A protein surface that mixes aromatic rings with long, positively charged side chains poses a double problem: a binder has to cover the rings without stranding the charges away from water or a partner. The site considered here was such a surface, a mostly helical patch on an HNH endonuclease from Aurantimonadaceae.

The target sequence, possibly one domain of the protein: MARKNRDESWLADEEAERAPPEPCWLCGRPLGKTVDRFHPIPKSRGGKDTVPVHPICRETIDANFTASELVRHAESGTPLTDNETVARFVKWVSGKPADFHSATKTGR

The starting design, an 80-residue minibinder: SRFERIKALQKELADLLARELPDLAPKFKMLKGLVNALEDDPSDREYMRDIAEIMEADIESRNGSERARRLIREIKELLQ

Modelled complex:
């Protein structure tokens, strides 16, 4: 194939190739059809930025961190995977489809 | 079946942790939800064992009641 300016074209016959999909901020897997926006510094604590996450990853963060803990992680620059439960979750979910566990909500 | 016994133990432990160790209830609720969503994937049992071990250590470090410790230990044994 003549040079494909689109790098490898691993986006073959899927959809419109767009810029490579942003990975989930927590687990690093490609995002699926359903994406939640997460504030690493909670909005109630002045956070303005959001990052994309899978819905199941968002649920996992919500189950394991208080707002104060999230602020501490952001201020110290430490990943949420320093939490052992979250680290085990990220390892496990790495083998799951991008829309794992969230498909029922978006089955619209 | 083994999964039905695990689900029953998890319900009992969830109720107990909500009263005794509310800091742990969200983590345990997450584990319970994932067990209920499992699809007979071999890696899912390994994950459940890993999380159950973390929960057992969390219960122990917080001086959880003997009943909480027995419930999580039974869940771990059924996941062997």
């Amino acid at each position: 194939m003549a040079r494909k300016n689109r790098d490898e074209s691993w986006l073959a016959d899927e959809e419109a190739e767009r810029a490579p999909p942003e990975p989930c901020w927590l687990c690093g897997r490609p995002l699926g059809k359903t994406v939640d926006r997460f504030h690493p510094i909670p909005k109630s604590r002045g956070g303005k930025d959001t990052v994309p996450v899978h819905p199941i990853c968002r649920e996992t963060i919500d189950a394991n961190f208080t707002a104060s803990e999230l602020v501490r992680h952001a201020e110290s620059g430490t990943p949420l995977t320093d939490n052992e439960t979250v680290a085990r979750f990220v390892k496990w979910v790495s083998g799951k489809p991008a829309d794992f566990h969230s498909a029922t909500k978006t089955g619209r | 079946s083994r999964f039905e016994r695990i689900k029953a133990l998890q319900k009992e432990l969830a109720d107990l942790l909500a009263r005794e160790l509310p800091d742990l209830a969200p983590k345990f609720k997450m584990l319970k939800g994932l067990v209920n969503a499992l699809e007979d994937d071999p890696s899912d049992r390994e994950y459940m064992r890993d999380i159950a071990e973390i929960m057992e250590a969390d219960i122990e470090s917080r001086n959880g009641s003997e009943r909480a410790r027995r419930l999580i230990r039974e869940i771990k044994e059924l996941l062997q």

All structures and binding outcomes here came from computational prediction, and none was measured.

At the start, the binder's second helix laid P26 and M30 against target A63, and L34 against target I56. On its third helix, D44 reached target W92 and K96, Y47 lay against target F89 and W92, D50 paired with target R88, and I54 rested on target E84 and R88. Each candidate was made from the best design so far and compared with it.

The first candidate, I54N, put a polar amide in place of the branched hydrocarbon resting on target E84 and R88. It was about as likely to bind as the start, by the model, and was not kept. N54 only grazed R88, which suggested that the original packing contributed little.

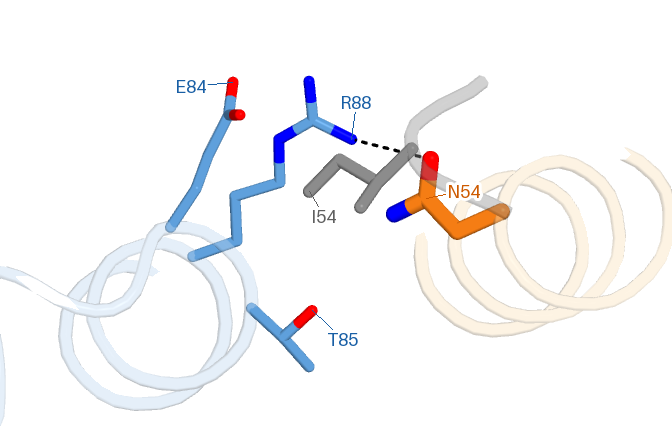
Binder mutation I54N is shown with the old side chain in gray, the new one in orange, and target E84, T85 and R88 in blue. Dashes in these pictures mark polar contacts in a single prediction; some don't hold up in repeat predictions, and the text doesn't count them.

S43E replaced a third-helix serine that lightly touched target W92 and K96. The calculation favored it, and it became the best design so far. E43 merely brushed W92, but binder K27 and I54 both gained packing against target T85. An extra negative charge may have suited this basic patch, although no new salt bridge appeared.

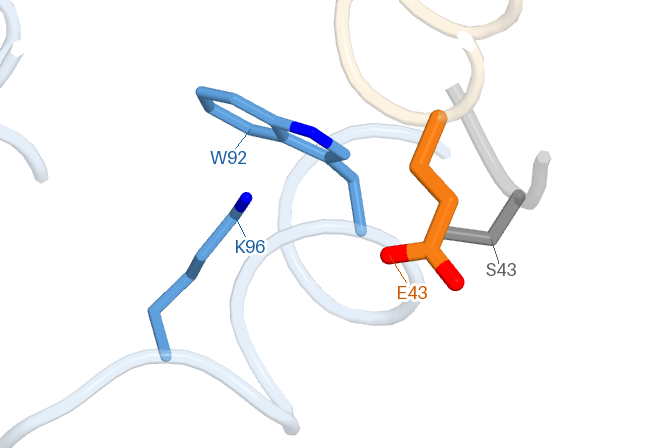
Binder mutation S43E is shown beside target W92 and K96.

I54M exchanged the isoleucine, now against target E84, T85 and R88, for a longer, unbranched side chain. This candidate was predicted to bind more weakly and was set aside. Methionine touched the same residues, so the contacts did not explain the decline.

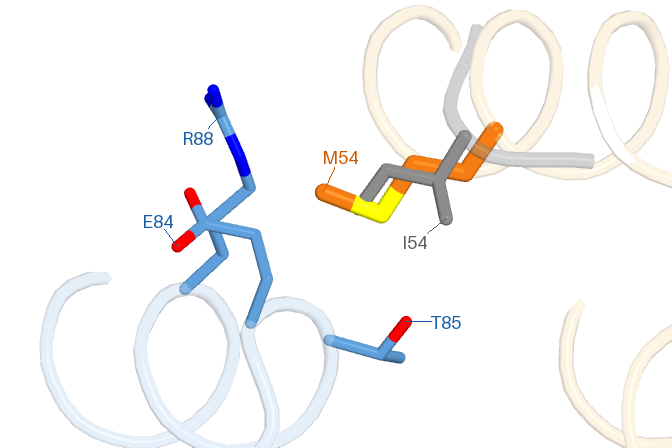
Binder mutation I54M is shown with target E84, T85 and R88.

L34N/A37S made the second helix more polar, at a leucine that by then lay against target W92 and an alanine that skimmed target T104 and K105. The pair was superior by the score and was carried forward with S43E. The binder shifted: N34 still met W92, S37 had no lasting contact, and binder I51 reached target R88, while binder L38 left W92 and I54 left target T85. The new seating may have helped, but neither mutation could be credited alone.

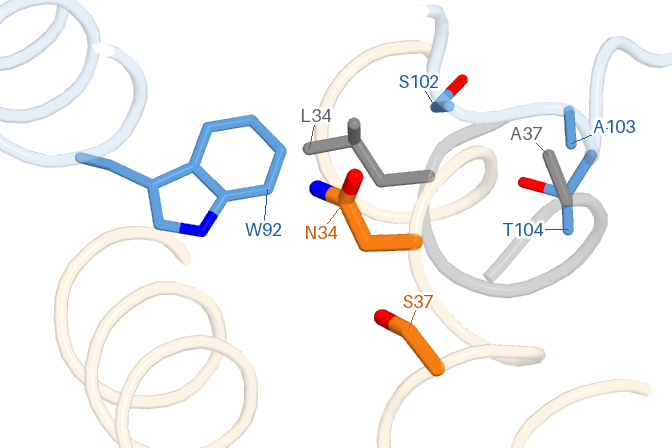
Binder mutations L34N/A37S are shown with target W92, S102, A103 and T104.

E43K/Y47R placed positive charges on the third helix, where E43 had grazed target R88 and W92, and Y47 had nestled against target R88, F89 and W92. The candidate was far less likely to bind, by the model, and could not be placed reliably on the target. Loss of the ring and repulsion from the basic surface were both plausible causes.

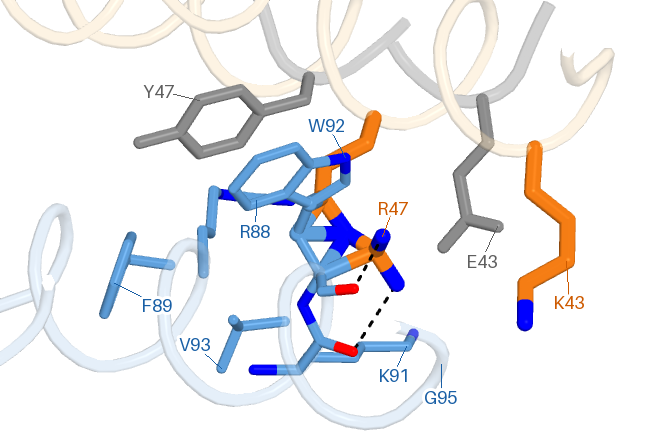
Binder mutations E43K/Y47R are shown with target R88, F89, K91, W92, V93 and G95.

D50H substituted histidine for the aspartate that lay against target R88 and formed a salt bridge with it. The calculation strongly disfavored the change. H50 still touched R88 and hydrogen-bonded to it, while binder I51 lost R88 and I54 moved from target E84 to T85. Histidine is mostly uncharged at neutral pH, and its hydrogen bond was probably a poor substitute for an ion pair.

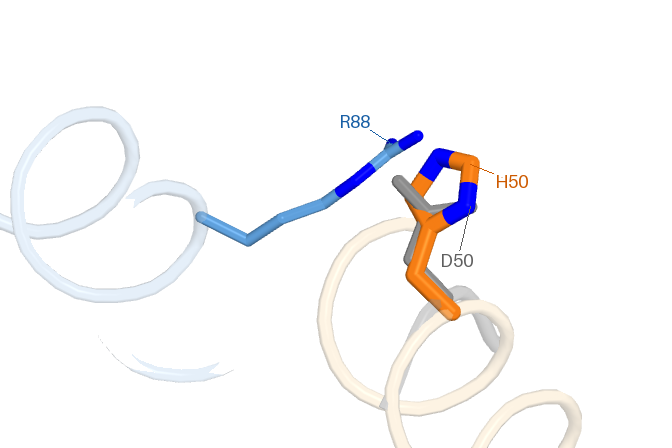
Binder mutation D50H is shown next to target R88.

E77S shortened a fourth-helix side chain that had no persistent contact with the target. Predicted binding was essentially unchanged, and E77 was retained. The serine found no partner either, as suited a position outside the interface.

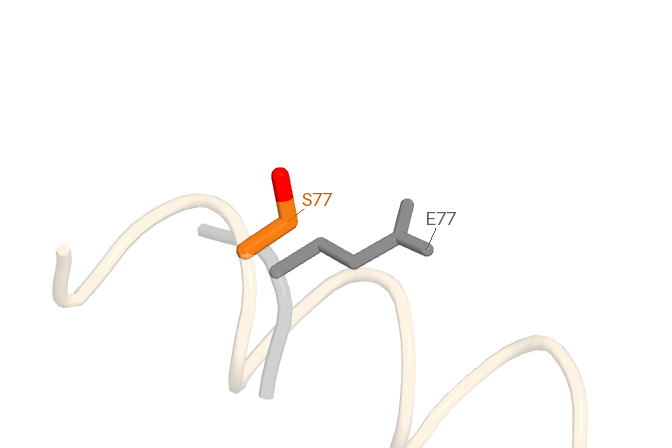
Binder mutation E77S is shown, with no target residue near enough to draw.

G33T/Y47Q enlarged a second-helix glycine that skimmed target T104, and replaced the tyrosine lying against target R88, F89 and W92. The result was expected to be a much weaker binder. No dependable bound arrangement emerged. Glutamine probably could not stand in for a broad aromatic face, though the added bulk at position 33 may also have mattered.

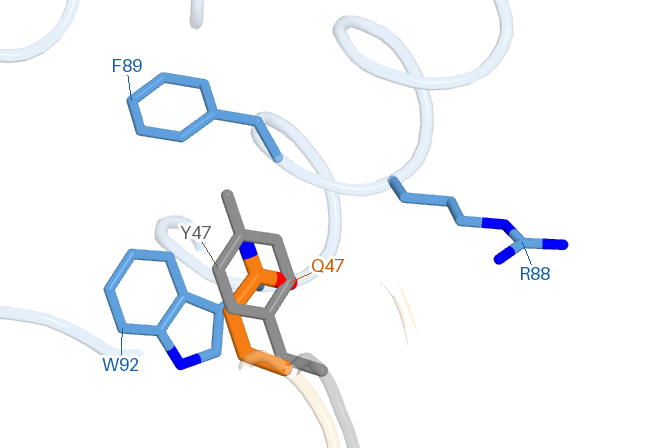
Binder mutation Y47Q is shown with target R88, F89 and W92.

D44Y put a ring where aspartate had touched and hydrogen-bonded to target W92 while forming a salt bridge with target K96. It was markedly inferior by the score. Y44 kept the packing on W92 but neither polar interaction, and the binder shifted, moving its I51 from target R88 to T85. Contact with the tryptophan was apparently not enough without the carboxylate.

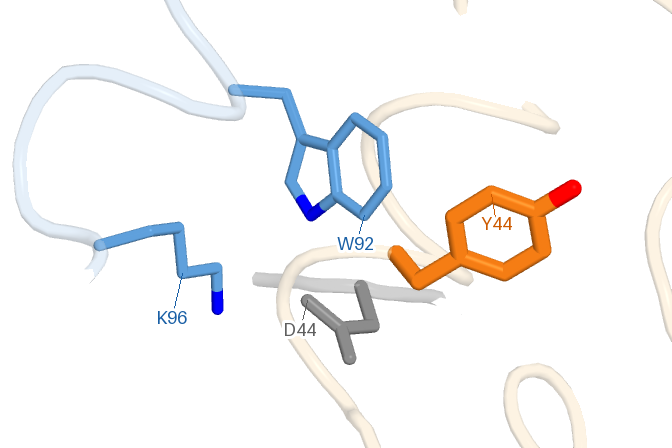
Binder mutation D44Y is shown beside target W92 and K96.

I54K introduced a positive charge at the isoleucine that, in the best design so far, rested on target E84. Binding was predicted to be much weaker. In a shifted complex, K54 lay against target T85 and close to the positive charge of target R88; binder K27 gained target A63, and binder I51 lost R88. Repulsion was a likely reason, since neutral asparagine had been tolerated here in an earlier design.

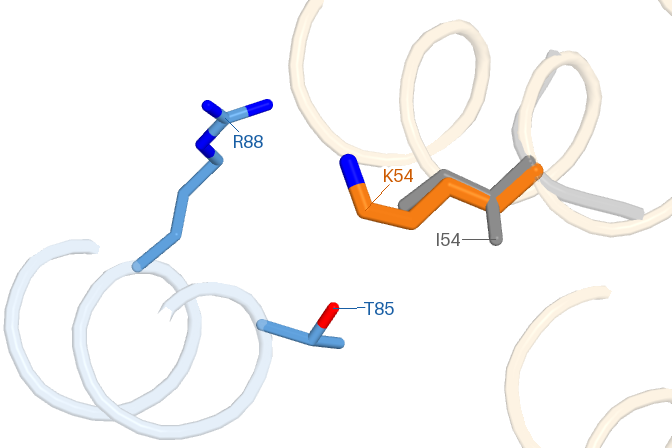
Binder mutation I54K is shown with target T85 and R88, the old binder overlaid on the new pose.

K27M removed the charge from a second-helix lysine that leaned on target T85, while keeping a long side chain. By the model, this candidate was far less likely to bind. Its position on the target was uncertain, leaving no contacts to interpret. The lysine's amino group seemed to matter in a way that its packing did not reveal.

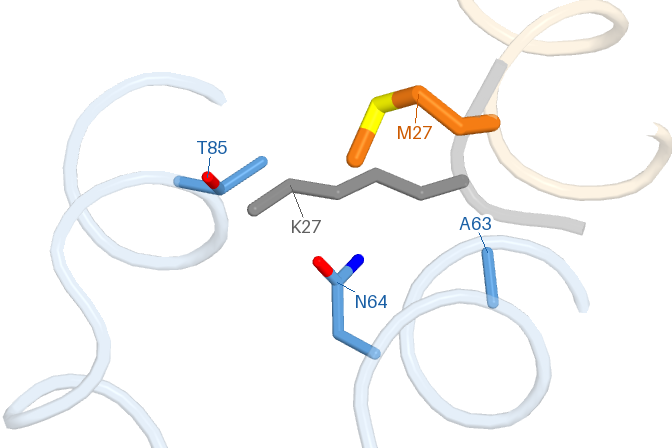
Binder mutation K27M is shown with target A63, N64 and T85.

E43L/E46G removed two third-helix glutamates, the first in slight contact with target R88 and W92, the second with R88. The pair was heavily disfavored by the calculation. L43 only brushed W92, G46 had no stable partner, and binder I51 lost R88. Reduced negative charge could have been responsible, as could glycine's tendency to destabilize helices.

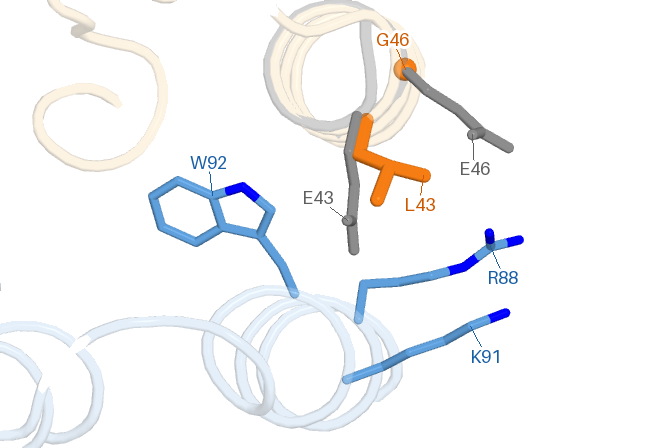
Binder mutations E43L/E46G are shown with target R88, K91 and W92.

D44F/Y47F replaced the aspartate linked to target W92 and K96, and took the hydroxyl off the tyrosine against target R88, F89 and W92. A far weaker binder was expected from this combination. F47 kept the tyrosine's partners, whereas F44 lay on W92 without the hydrogen bond or salt bridge. Binder I51 left R88 and, along with I54, met target T85. The earlier D44Y result pointed to position 44, but a cost from the missing hydroxyl could not be excluded.

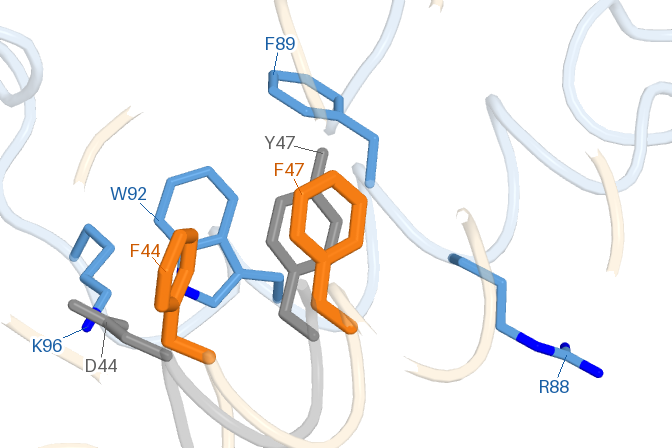
Binder mutations D44F/Y47F are shown with target R88, F89, W92 and K96.

K27Y/Y47Q added a ring where lysine had met target T85 and removed the one facing target R88, F89 and W92. The candidate was far inferior by the score, and no convincing complex was obtained. Each position had already been altered in a strongly disfavored candidate, so either mutation might have been responsible.

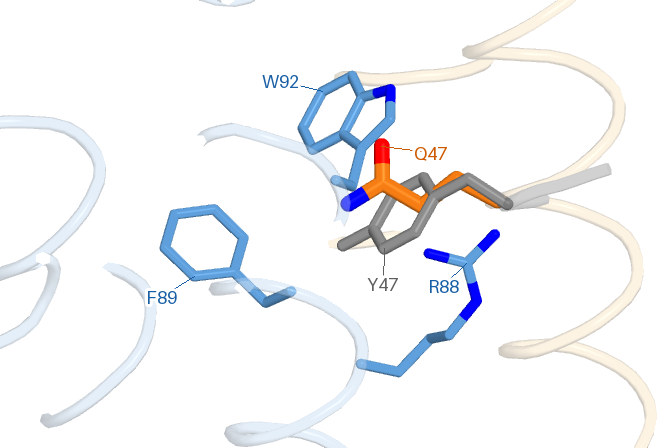
Binder mutation Y47Q is shown with target R88, F89 and W92, the variant overlaid on the earlier design's pose.

D44W brought the largest aromatic side chain to the position that hydrogen-bonded to target W92 and paired with target K96. It was predicted to bind much more weakly, and its placement was unresolved. Together with the tyrosine and phenylalanine variants, it suggested that a small acid fitted here far better than a ring.

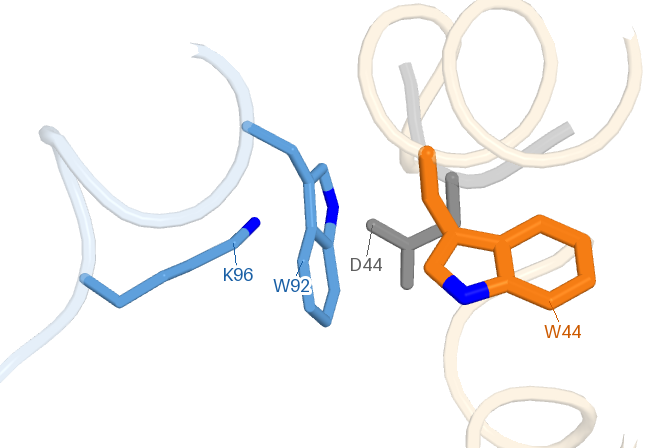
Binder mutation D44W is shown next to target W92 and K96.

Y47D/I54Q made the third helix more polar, changing the tyrosine against target R88, F89 and W92 and the isoleucine against target E84. The calculation disfavored it by a wide margin and gave no trustworthy binding geometry. Because an amide had been tolerated at position 54, the lost ring was the likelier cause, although neither mutation was tested alone.

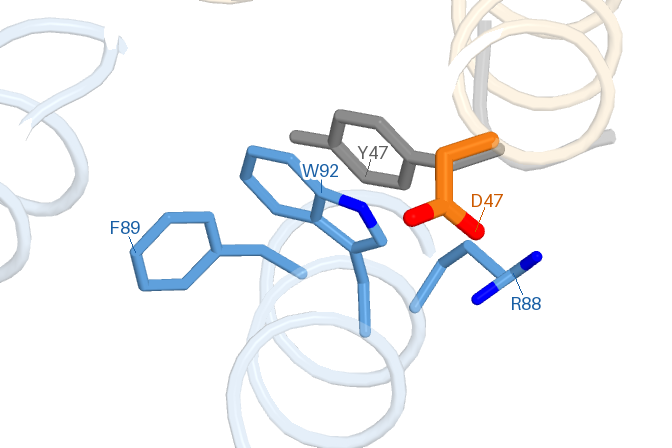
Binder mutation Y47D is shown with target R88, F89 and W92, the variant overlaid on the earlier design's pose.

K11M neutralized a first-helix lysine that made no sustained contact with the target. This candidate was predicted to bind much more tightly and became the best design so far. M11 made no lasting contact either, but the binder settled differently. Its K27 formed a backbone-to-backbone hydrogen bond with target A63, its L38 returned to target W92, and its E46 formed a salt bridge with target K91, while its I51 and I54 lost target R88 and E84, respectively. The effect was presumably indirect, perhaps through helix packing or reduced positive charge.

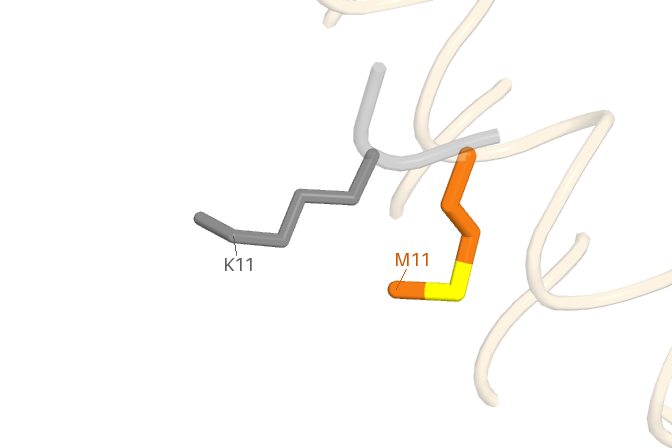
Binder mutation K11M is shown with the old binder overlaid on the new pose and no target residue near enough to draw.

S37L put a larger, nonpolar side chain at a second-helix serine that now grazed target W92. The two designs were about level by the score, so serine stayed. L37 packed against target W92 and H101, a reminder that added contact need not improve predicted binding.

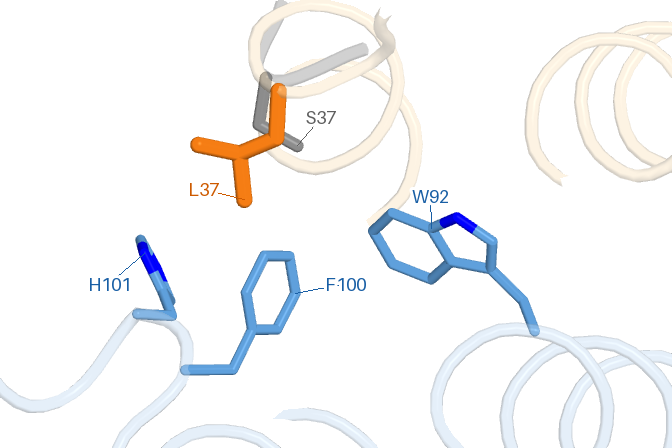
Binder mutation S37L is shown with target W92, F100 and H101.

M30R/E43F replaced the methionine lying on target T60 and A63 and the glutamate lightly touching target W92 and G95. The model made this candidate much less likely to bind and found no reliable placement for it. Arginine may have fitted poorly where methionine had packed, and both mutations made the binder more positive, but their effects could not be separated.

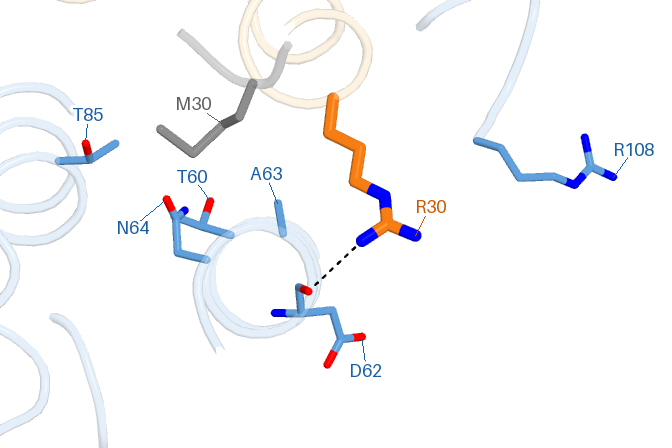
Binder mutation M30R is shown with target T60, D62, A63, N64, T85 and R108.

The best design overall was K11M/L34N/A37S/S43E. It was expected to be a far stronger binder than the start, and its interface was predicted with confidence.

Its sequence: SRFERIKALQMELADLLARELPDLAPKFKMLKGNVNSLEDDPEDREYMRDIAEIMEADIESRNGSERARRLIREIKELLQ

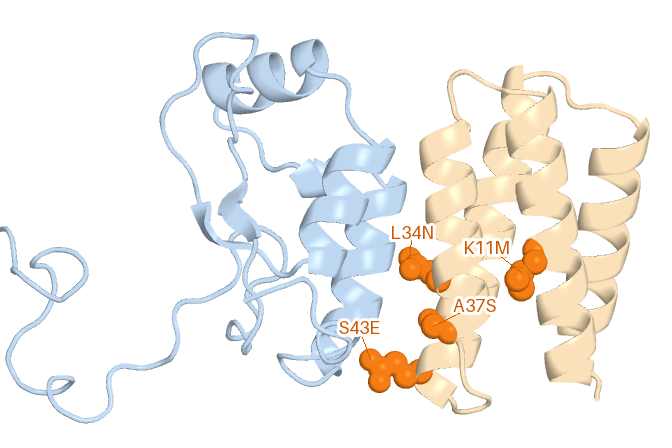
The whole final complex is shown with the target in pale blue, the binder in pale orange, and side chains that differ from the start as orange spheres.

Taken together, the predictions favored a binder that met this target with an aromatic ring flanked by acids. On the binder's third helix, Y47 covered target R88, F89 and W92. Every candidate lacking a ring there was strongly disfavored, though each carried a second mutation. Binder D44 hydrogen-bonded to target W92 and paired with target K96, and binder D50 paired with target R88; single mutations supported keeping a small acid at both positions. Binder E46 and E53 added salt bridges to target K91 and R88, respectively, and glutamate was preferred to serine at binder position 43.

On the second helix, the favored design kept nonpolar P26 and M30 against target A63, with M30 also on target T60, and lysine was much preferred to methionine at position 27, beside target T85. Binder N34 and the loop residue L38 lay against target W92. Binder position 54 accepted isoleucine or asparagine, but fared worse with methionine and far worse with lysine. Away from the interface, methionine at binder position 11 was strongly favored over lysine. The changes to avoid, by these predictions, were bulky rings at binder position 44, loss of the ring at 47, removal of the acids facing the site, and new positive charge near target R88.